# Substitution by substitution: a nanobody against a heavy metal transporter

The target is a heavy metal transporter from Bacteroidota: MKRISILLCCILSFVSCKQKAPEVKTIEVTVPQEIVLNTEALVKSELQITGMTCAIGCAASIEKKLNATPGVQSATVSFESALAQIIFDPNWIQDQELSTVVQSVGAVYKVTENIRVDSFSILKTE

The starting nanobody, numbered sequentially along its chain: EVQLVESGGGLVQAGGSLRLSCVASGIDLSRHSIAWYRQPPGNERDWVATIIGDWTLEADSVKGRFTVSRDNAKNTLYLQMNSLEPEDTATYYCWDGRNNIWGQGTLVTVSS

This is the structural model for those sequences.
């Protein structure tokens, strides 16, 4: 009888001390903020794009993809100017990779120029 | 100082699978945009896939067949290639865009 009572006390002690909160919750808390833009390092590029044959759909699809890209702060795509204007963090994404994002939207889209600029060109309104 | 070393290439039959590795030193892959490129024999280097943080992007020609991933503990980039076709025959390179550094490449040959 004494041996059974001692074993029950030891089991309860282990449960009380060890069973609080498995490591699973800790792992979720430590997820790094991998996509934090450095606002002091942001640069501007203009991409000349051919293959936009549908005014609203083509430009909007490319713009959406660029804006969803990590390292891109903002992107505007003009059908009328055939131009993407992109603000990005070069520590996360490079000029060449902006072109690959455009290509990933559709094989018809080609980037014919990719130039860093100090200020964006004025876009055509029509 | 910065080095990228690819491995895992070889001969495989059409429909087969390979996993390529790119081991990095001198950089932290989790803080870079890293890409896979390939150069088919007698052709220019083509973009294959990119990873930025947890975000991935694949070329249309490999979508649904190739998967890029990263193991931060090993500082290693992977390219899982499934349903391989003879057109996938190329030397595969990993590229760190921030430093403009290429690995030496690993040859993949897909026989029909």
């Amino acid at each position: 009888m004494k041996r059974i009572s001692i074993l029950l006390c030891c089991i309860l002690s282990f449960v009380s001390c060890k069973q609080k909160a498995p490591e699973v919750k800790t792992i979720e808390v430590t997820v790094p903020q991998e996509i934090v833009l450095n606002t002091e390092a942001l640069v501007k590029s203009e991409l000349q794009i051919t293959g936009m044959t549908c005014a609203i759909g083509c430009a909007a699809s490319i713009e959406k993809k660029l804006n969803a890209t990590p390292g891109v702060q903002s992107a505007t795509v003009s059908f009328e100017s055939a131009l993407a204007q992109i603000i990005f963090d070069p520590n996360w994404i490079q000029d060449q990779e902006l072109s690959t994002v455009v290509q990933s939207v559709g094989a018809v889209y080609k980037v014919t120029e990719n130039i860093r600029v100090d200020s964006f060109s004025i876009l055509k309104t029509e | 100082e910065v080095q990228l070393v690819e491995s895992g290439g070889g001969l495989v039959q059409a429909g087969g699978s390979l996993r390529l590795s790119c081991v990095a030193s001198g950089i932290d892959l989790s803080r870079h945009s890293i890409a896979w490129y390939r150069q088919p024999p007698g052709n220019e280097r083509d973009w294959v896939a990119t990873i930025i943080g947890d975000w991935t992007l694949e070329a249309d020609s490999v979508k649904g067949r190739f998967t890029v991933s990263r193991d931060n503990a090993k500082n290693t980039l992977y390219l899982q290639m499934n349903s391989l076709e003879p057109e996938d025959t190329a030397t595969y390179y990993c590229w760190d865009g921030r430093n403009n550094i290429w690995g030496q490449g690993t040859l993949v040959t897909v026989s029909s």

Every structure here, and every effect on binding, is a computer's prediction rather than a measurement.

## Step 1: Glutamate in place of Ser30

With glutamate in place of Ser30 in CDR1, predicted affinity is much higher, and this variant becomes the working design. The serine only grazes target Trp92, and the glutamate holds no lasting contact, but the nanobody settles differently.

Binder Ser33 gives up its hydrogen bond to target Glu97 to rest against target Trp92 and bond to its backbone. Binder Trp47 trades target Ser104 for Gln96, and binder Ile52 leaves target Ile93. The benefit may come from this rearrangement, though the contacts do not show why glutamate prompts it.

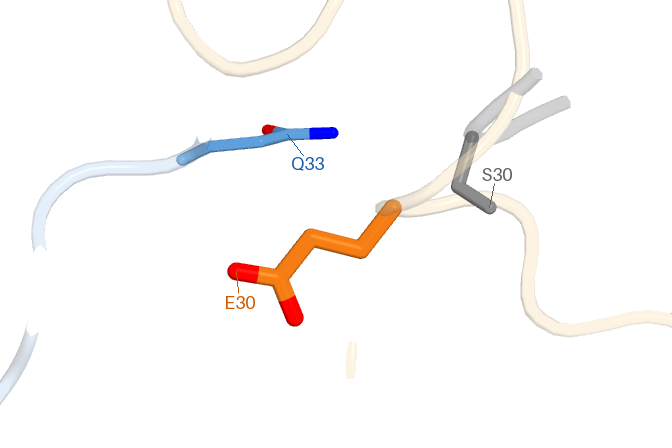
Glutamate (orange) in place of Ser30 (gray), with target Gln33 in blue. Only one of the repeated predictions is pictured each time, with dashes for its possible hydrogen bonds; the text counts only contacts that most of the models share.

## Step 2: Isoleucine in place of Leu29

Isoleucine in place of Leu29, also in CDR1, leaves predicted binding about level, so leucine stays. Neither side chain keeps in touch with the target, which probably explains why exchanging these similar hydrophobic residues matters little.

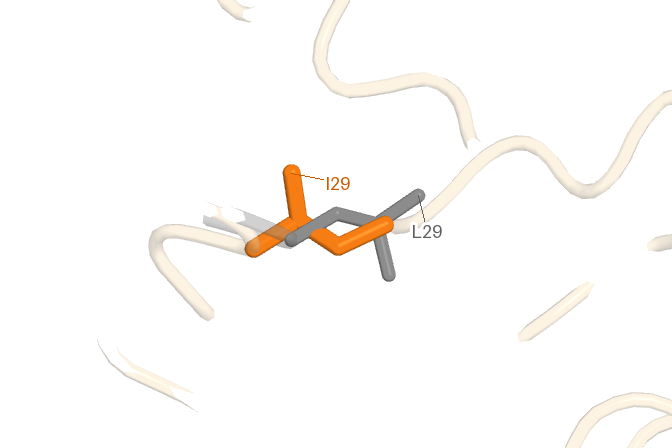
Isoleucine in place of Leu29, with no target residue near enough to draw.

## Step 3: Isoleucine in place of Ser33

Putting isoleucine in place of Ser33 in CDR1 is predicted to diminish binding sharply. Serine fits against target Trp92 and hydrogen-bonds to its backbone, whereas the variant cannot be placed reliably on the target. Isoleucine has no hydroxyl and adds branched bulk, so it plausibly both loses the bond and crowds the site.

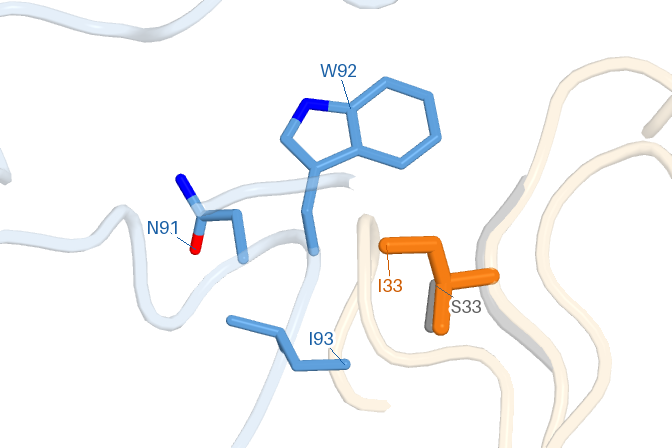
Isoleucine in place of Ser33, laid onto the working design's pose beside target Asn91, Trp92 and Ile93.

## Step 4: Proline in place of Ile52

Proline in place of Ile52 in CDR2 comes out far behind in the prediction. Isoleucine lies against target Pro70 and Trp92, whose rings suit a hydrocarbon partner. With proline, no convincing complex emerges. Its compact ring may cover that patch poorly, or its restricted backbone may distort the loop.

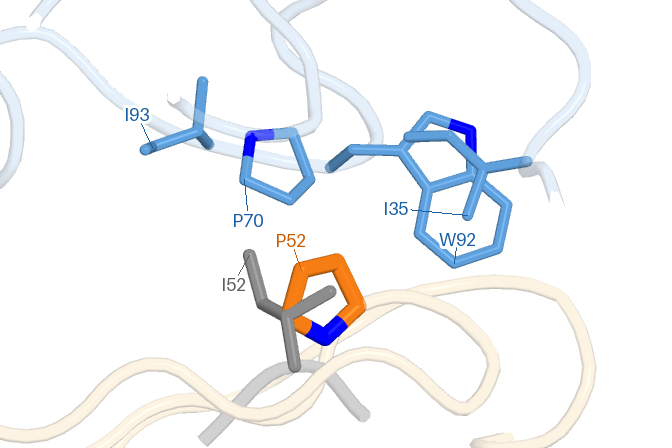
Proline in place of Ile52, with target Ile35, Pro70, Trp92 and Ile93.

## Step 5: Arginine in place of Ile52

Arginine in place of Ile52 underperforms badly in silico. The isoleucine's contacts with target Pro70 and Trp92 give way to an uncertain placement of the whole nanobody. A long, charged side chain is probably a poor match for this largely nonpolar patch, where it would have to shed water.

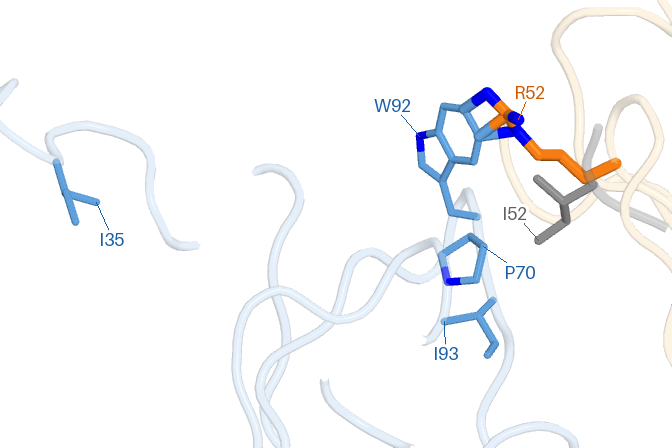
Arginine in place of Ile52, beside target Ile35, Pro70, Trp92 and Ile93.

## Step 6: Serine in place of Gly97

Predicted affinity is much lower with serine in place of Gly97 in CDR3. Glycine merely brushes target Asn91, while serine meets target Gln94 and hydrogen-bonds to target Glu97.

Those new contacts come with a shifted pose. Binder Ser33 leaves target Trp92 for Glu97, binder Trp47 loses target Gln96, and binder Leu57 picks up target Ser104. Binder Asp54 also ends up near target Glu34, bringing two negative charges together. The wider changes seem to outweigh the local gain.

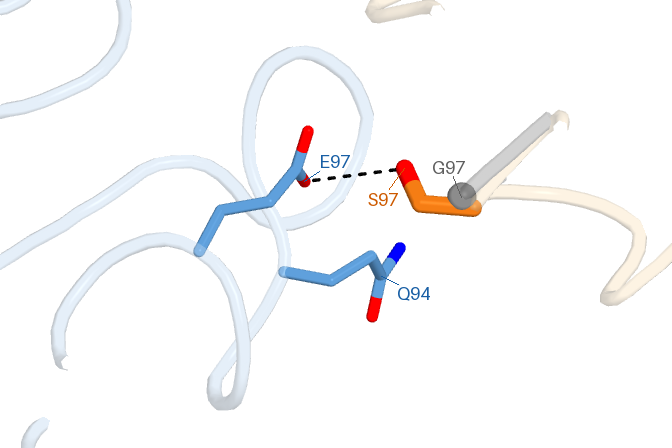
Serine in place of Gly97 near target Gln94 and Glu97, with the earlier binder laid onto the new pose.

## Step 7: Tyrosine in place of Trp55

Tyrosine in place of Trp55 in CDR2 falls far behind the working design in the prediction. Tryptophan spans target Thr69, Pro70, Ile93 and Val101, but tyrosine reaches only the first two, suggesting that one ring is too small. The nanobody also moves: its Ser33 switches from target Trp92 to Glu97, and its Trp47 slides from target Gln96 to Gln103 and Ser104.

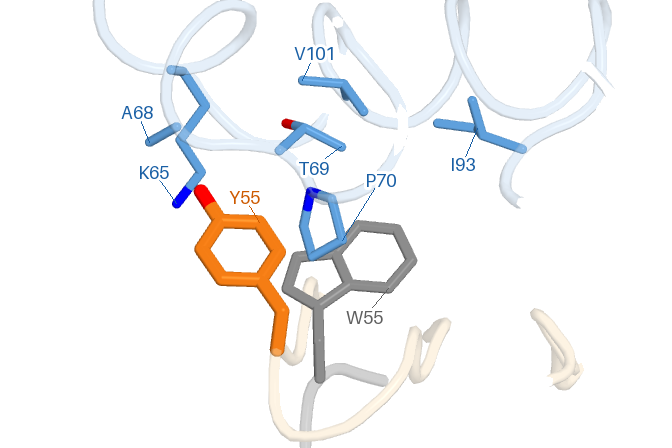
Tyrosine in place of Trp55, with target residues including Thr69, Pro70, Ile93 and Val101.

## Step 8: Proline in place of Thr50

A large drop in predicted affinity follows from proline in place of Thr50 in CDR2. Threonine sits against Glu97, on a target helix, and hydrogen-bonds to it. The variant yields no dependable pose. Proline cannot donate a hydrogen bond and may also disturb the strand leading into the loop.

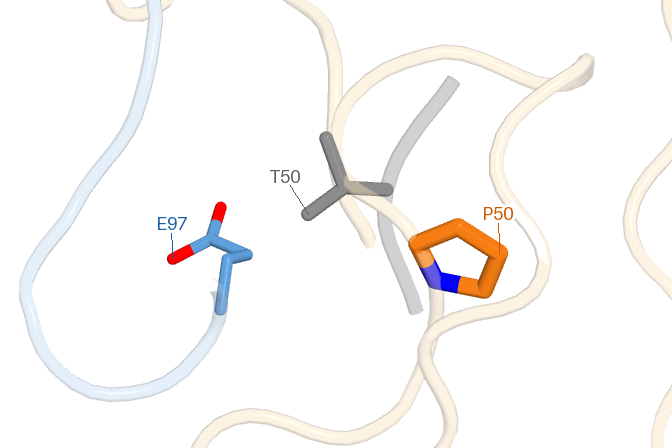
Proline in place of Thr50, laid onto the working design's pose next to target Glu97.

## Step 9: Leucine in place of Trp95

Leucine in place of Trp95 in CDR3 roughly ties with the working design in silico, and the substitution is not kept. Tryptophan leans on target Gln94, while leucine has no consistent partner. That contact appears to contribute little, despite the size of the side chain making it.

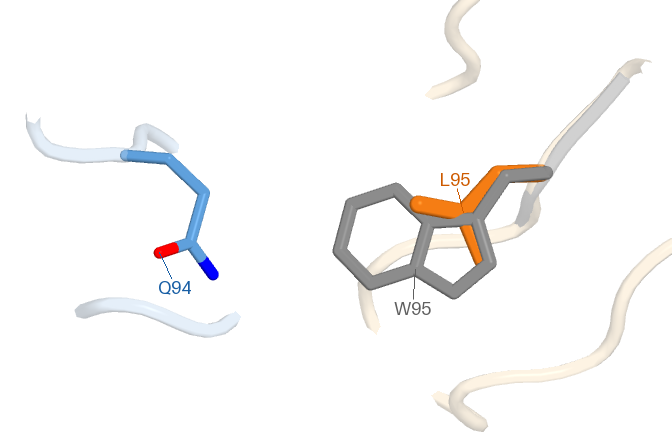
Leucine in place of Trp95, with target Gln94.

## Step 10: Phenylalanine in place of Trp55

Phenylalanine in place of Trp55 is predicted to diminish binding greatly. It keeps target Thr69 and Pro70 and adds Ala68, but loses Ile93 and Val101, just as tyrosine does. Since single rings with and without a hydroxyl both fall short, the reach of tryptophan's double ring is probably what counts.

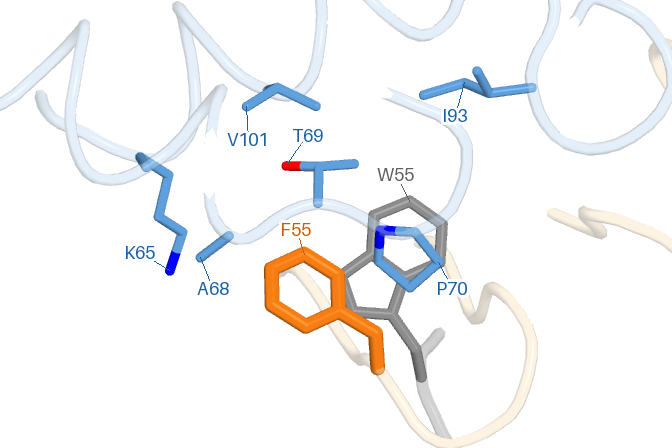
Phenylalanine in place of Trp55, with target residues including Ala68, Thr69, Pro70, Ile93 and Val101.

## Step 11: Tyrosine in place of His32

With tyrosine in place of His32 in CDR1, the design underperforms by a wide margin in silico. Histidine only skims target Trp92 and tyrosine makes no stable contact, so direct interactions explain little. The cost may lie in an altered pose, where binder Ser33 exchanges target Trp92 for Glu97, and binder Trp47 exchanges target Gln96 for Gln103 and Ser104.

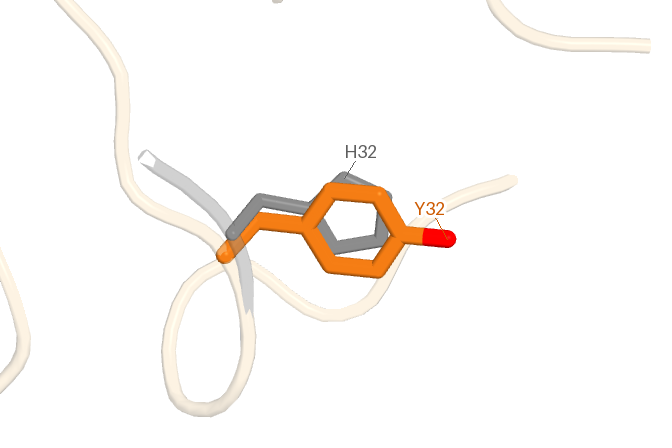
Tyrosine in place of His32, with the earlier binder laid onto the new pose and no target residue close enough to show.

## Step 12: Alanine in place of Gly53

Alanine in place of Gly53 in CDR2 gives much lower predicted affinity. Glycine has a glancing contact with target Gln33, and alanine has equally faint ones with target Ile35 and Trp92.

The nanobody slips back toward its starting arrangement. Its Ser33 returns from target Trp92 to Glu97, its Trp47 returns from target Gln96 to Ser104, and its Ile52 regains target Ile93. Perhaps the loop needs a backbone shape that only glycine adopts easily.

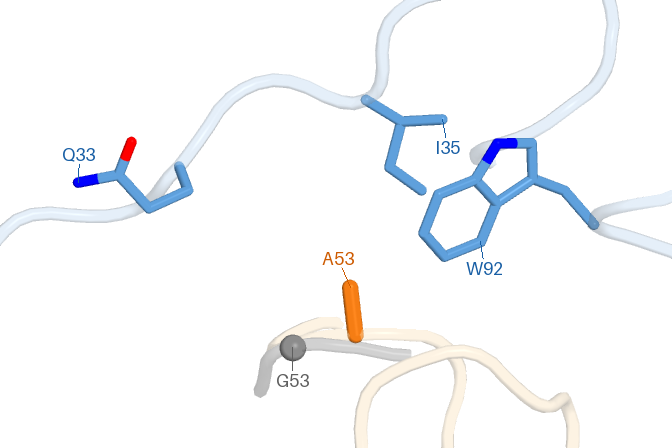
Alanine in place of Gly53, with target Gln33, Ile35 and Trp92.

## Step 13: Leucine in place of Thr50

Leucine in place of Thr50 comes out behind in the prediction, though less severely than proline. It still touches target Glu97 but cannot make threonine's hydrogen bond, so both replacements point to a role for the hydroxyl.

The pose changes too. Binder Ser33 bonds to target Glu97 and no longer nestles against Trp92, while binder Trp47 loses target Gln96 and Glu97. New contacts from binder Ile52 to target Ile93 and binder Leu57 to target Ser104 apparently do not compensate.

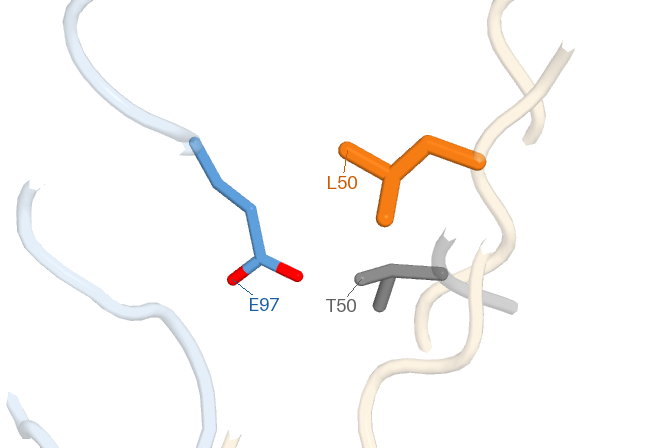
Leucine in place of Thr50, beside target Glu97.

## Step 14: Leucine in place of Ile52

Predicted affinity falls steeply with leucine in place of Ile52. The two are equal in size and both hydrophobic, yet isoleucine fits against target Pro70 and Trp92 while the leucine variant finds no trustworthy pose. Together with proline and arginine, this suggests that the site depends on shape, perhaps on isoleucine's branch close to the backbone.

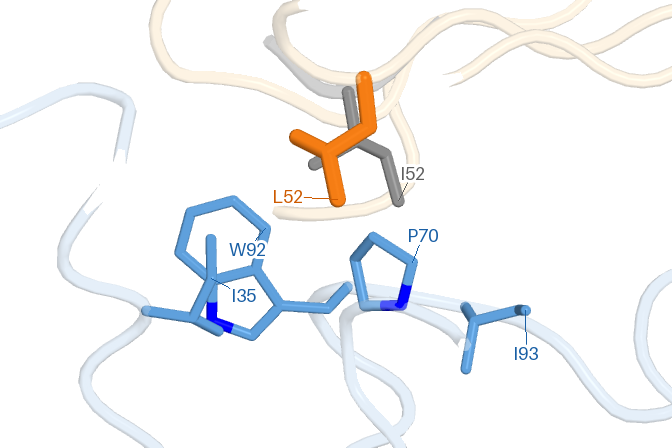
Leucine in place of Ile52, with target Ile35, Pro70, Trp92 and Ile93.

## Step 15: Asparagine in place of Gly97

Asparagine in place of Gly97 outperforms the working design in silico and is carried forward alongside Glu30. Where glycine hardly reaches target Asn91, asparagine rests against it and hydrogen-bonds to the backbone of target Pro90. Its amide is a natural donor for a backbone carbonyl. Unlike serine at this position, it adds contacts without moving the nanobody, which likely explains their different outcomes.

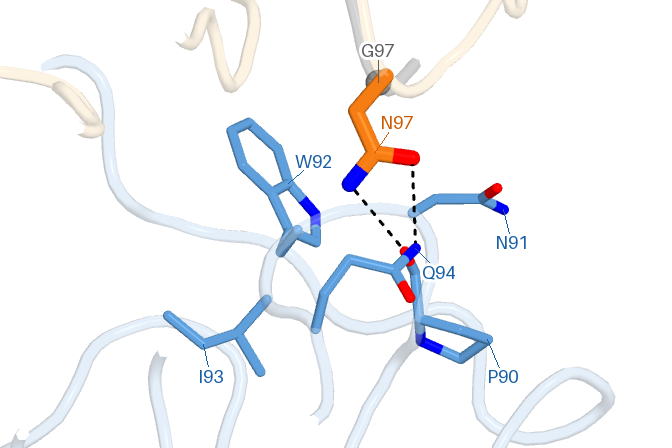
Asparagine in place of Gly97, with target Pro90, Asn91, Trp92, Ile93 and Gln94.

## Step 16: Proline in place of Leu57

Proline in place of Leu57 in CDR2 trails the new working design by a long way in the prediction. Leucine lies along a target helix, touching Glu97, Thr100 and Val101, while the variant has no well-defined position on the target. Proline probably sacrifices that coverage and may bend the binder's backbone as well.

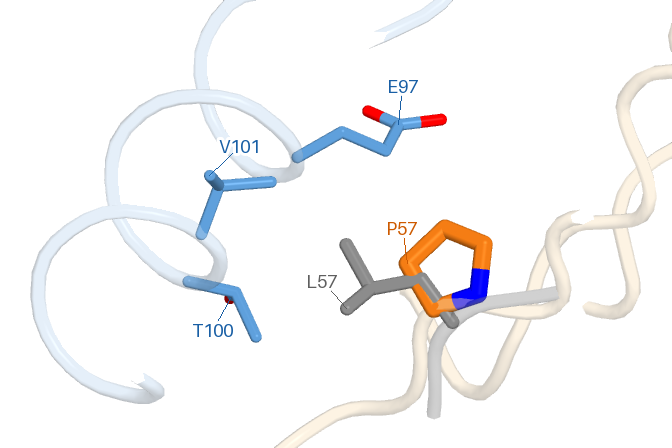
Proline in place of Leu57, laid onto the working design's pose by target Glu97, Thr100 and Val101.

## The resulting design

The best design has glutamate in place of Ser30 and asparagine in place of Gly97. Its predicted affinity is far higher than the starting nanobody's, and its interface is modelled with confidence.

Its sequence: EVQLVESGGGLVQAGGSLRLSCVASGIDLERHSIAWYRQPPGNERDWVATIIGDWTLEADSVKGRFTVSRDNAKNTLYLQMNSLEPEDTATYYCWDNRNNIWGQGTLVTVSS

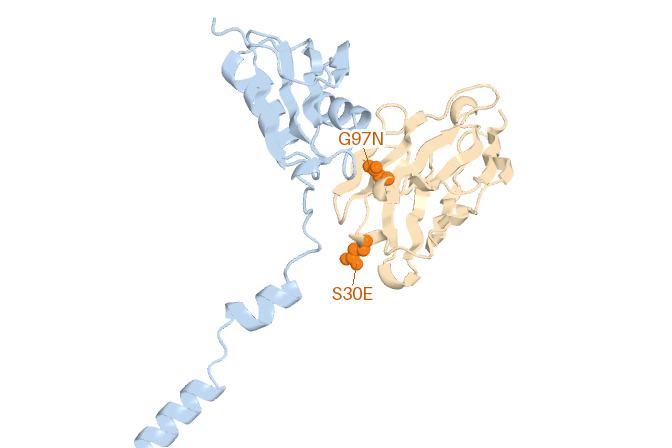
The whole final complex, with the target in pale blue, the binder in pale orange, and binder Glu30 and Asn97 as orange spheres.

## What this target wants from a binder

The predictions favor closely fitted hydrophobic side chains in CDR2. Binder Ile52 sits against target Ile35, Pro70 and Trp92. The large ring system of binder Trp55 bridges target Thr69 and Pro70 to Ile93 and Val101, and binder Leu57 covers the helix around target Thr100.

Around these, they favor compact hydrogen-bonding residues: binder Ser33 and Asn97 for the backbone of target Trp92 and Pro90, and binder Thr50 for target Glu97. Binder Glu30 seems to help indirectly, through the pose. The framework also takes part, although no substitution tests it: binder Tyr37 and Asp60 bond to target Gln96 and Gln103, and binder Trp47 lies on target Gln96, Glu97 and Thr100.

In the binder, the predictions argue against proline at 50, 52 or 57, leucine or arginine at 52, a single ring at 55, and added bulk at 32, 33 or 53. Leu29 and Trp95 each tolerate the one replacement tried. An extra contact is best judged by what happens around it, since every variant that shifts binder Ser33 from target Trp92 back toward Glu97 has lower predicted affinity.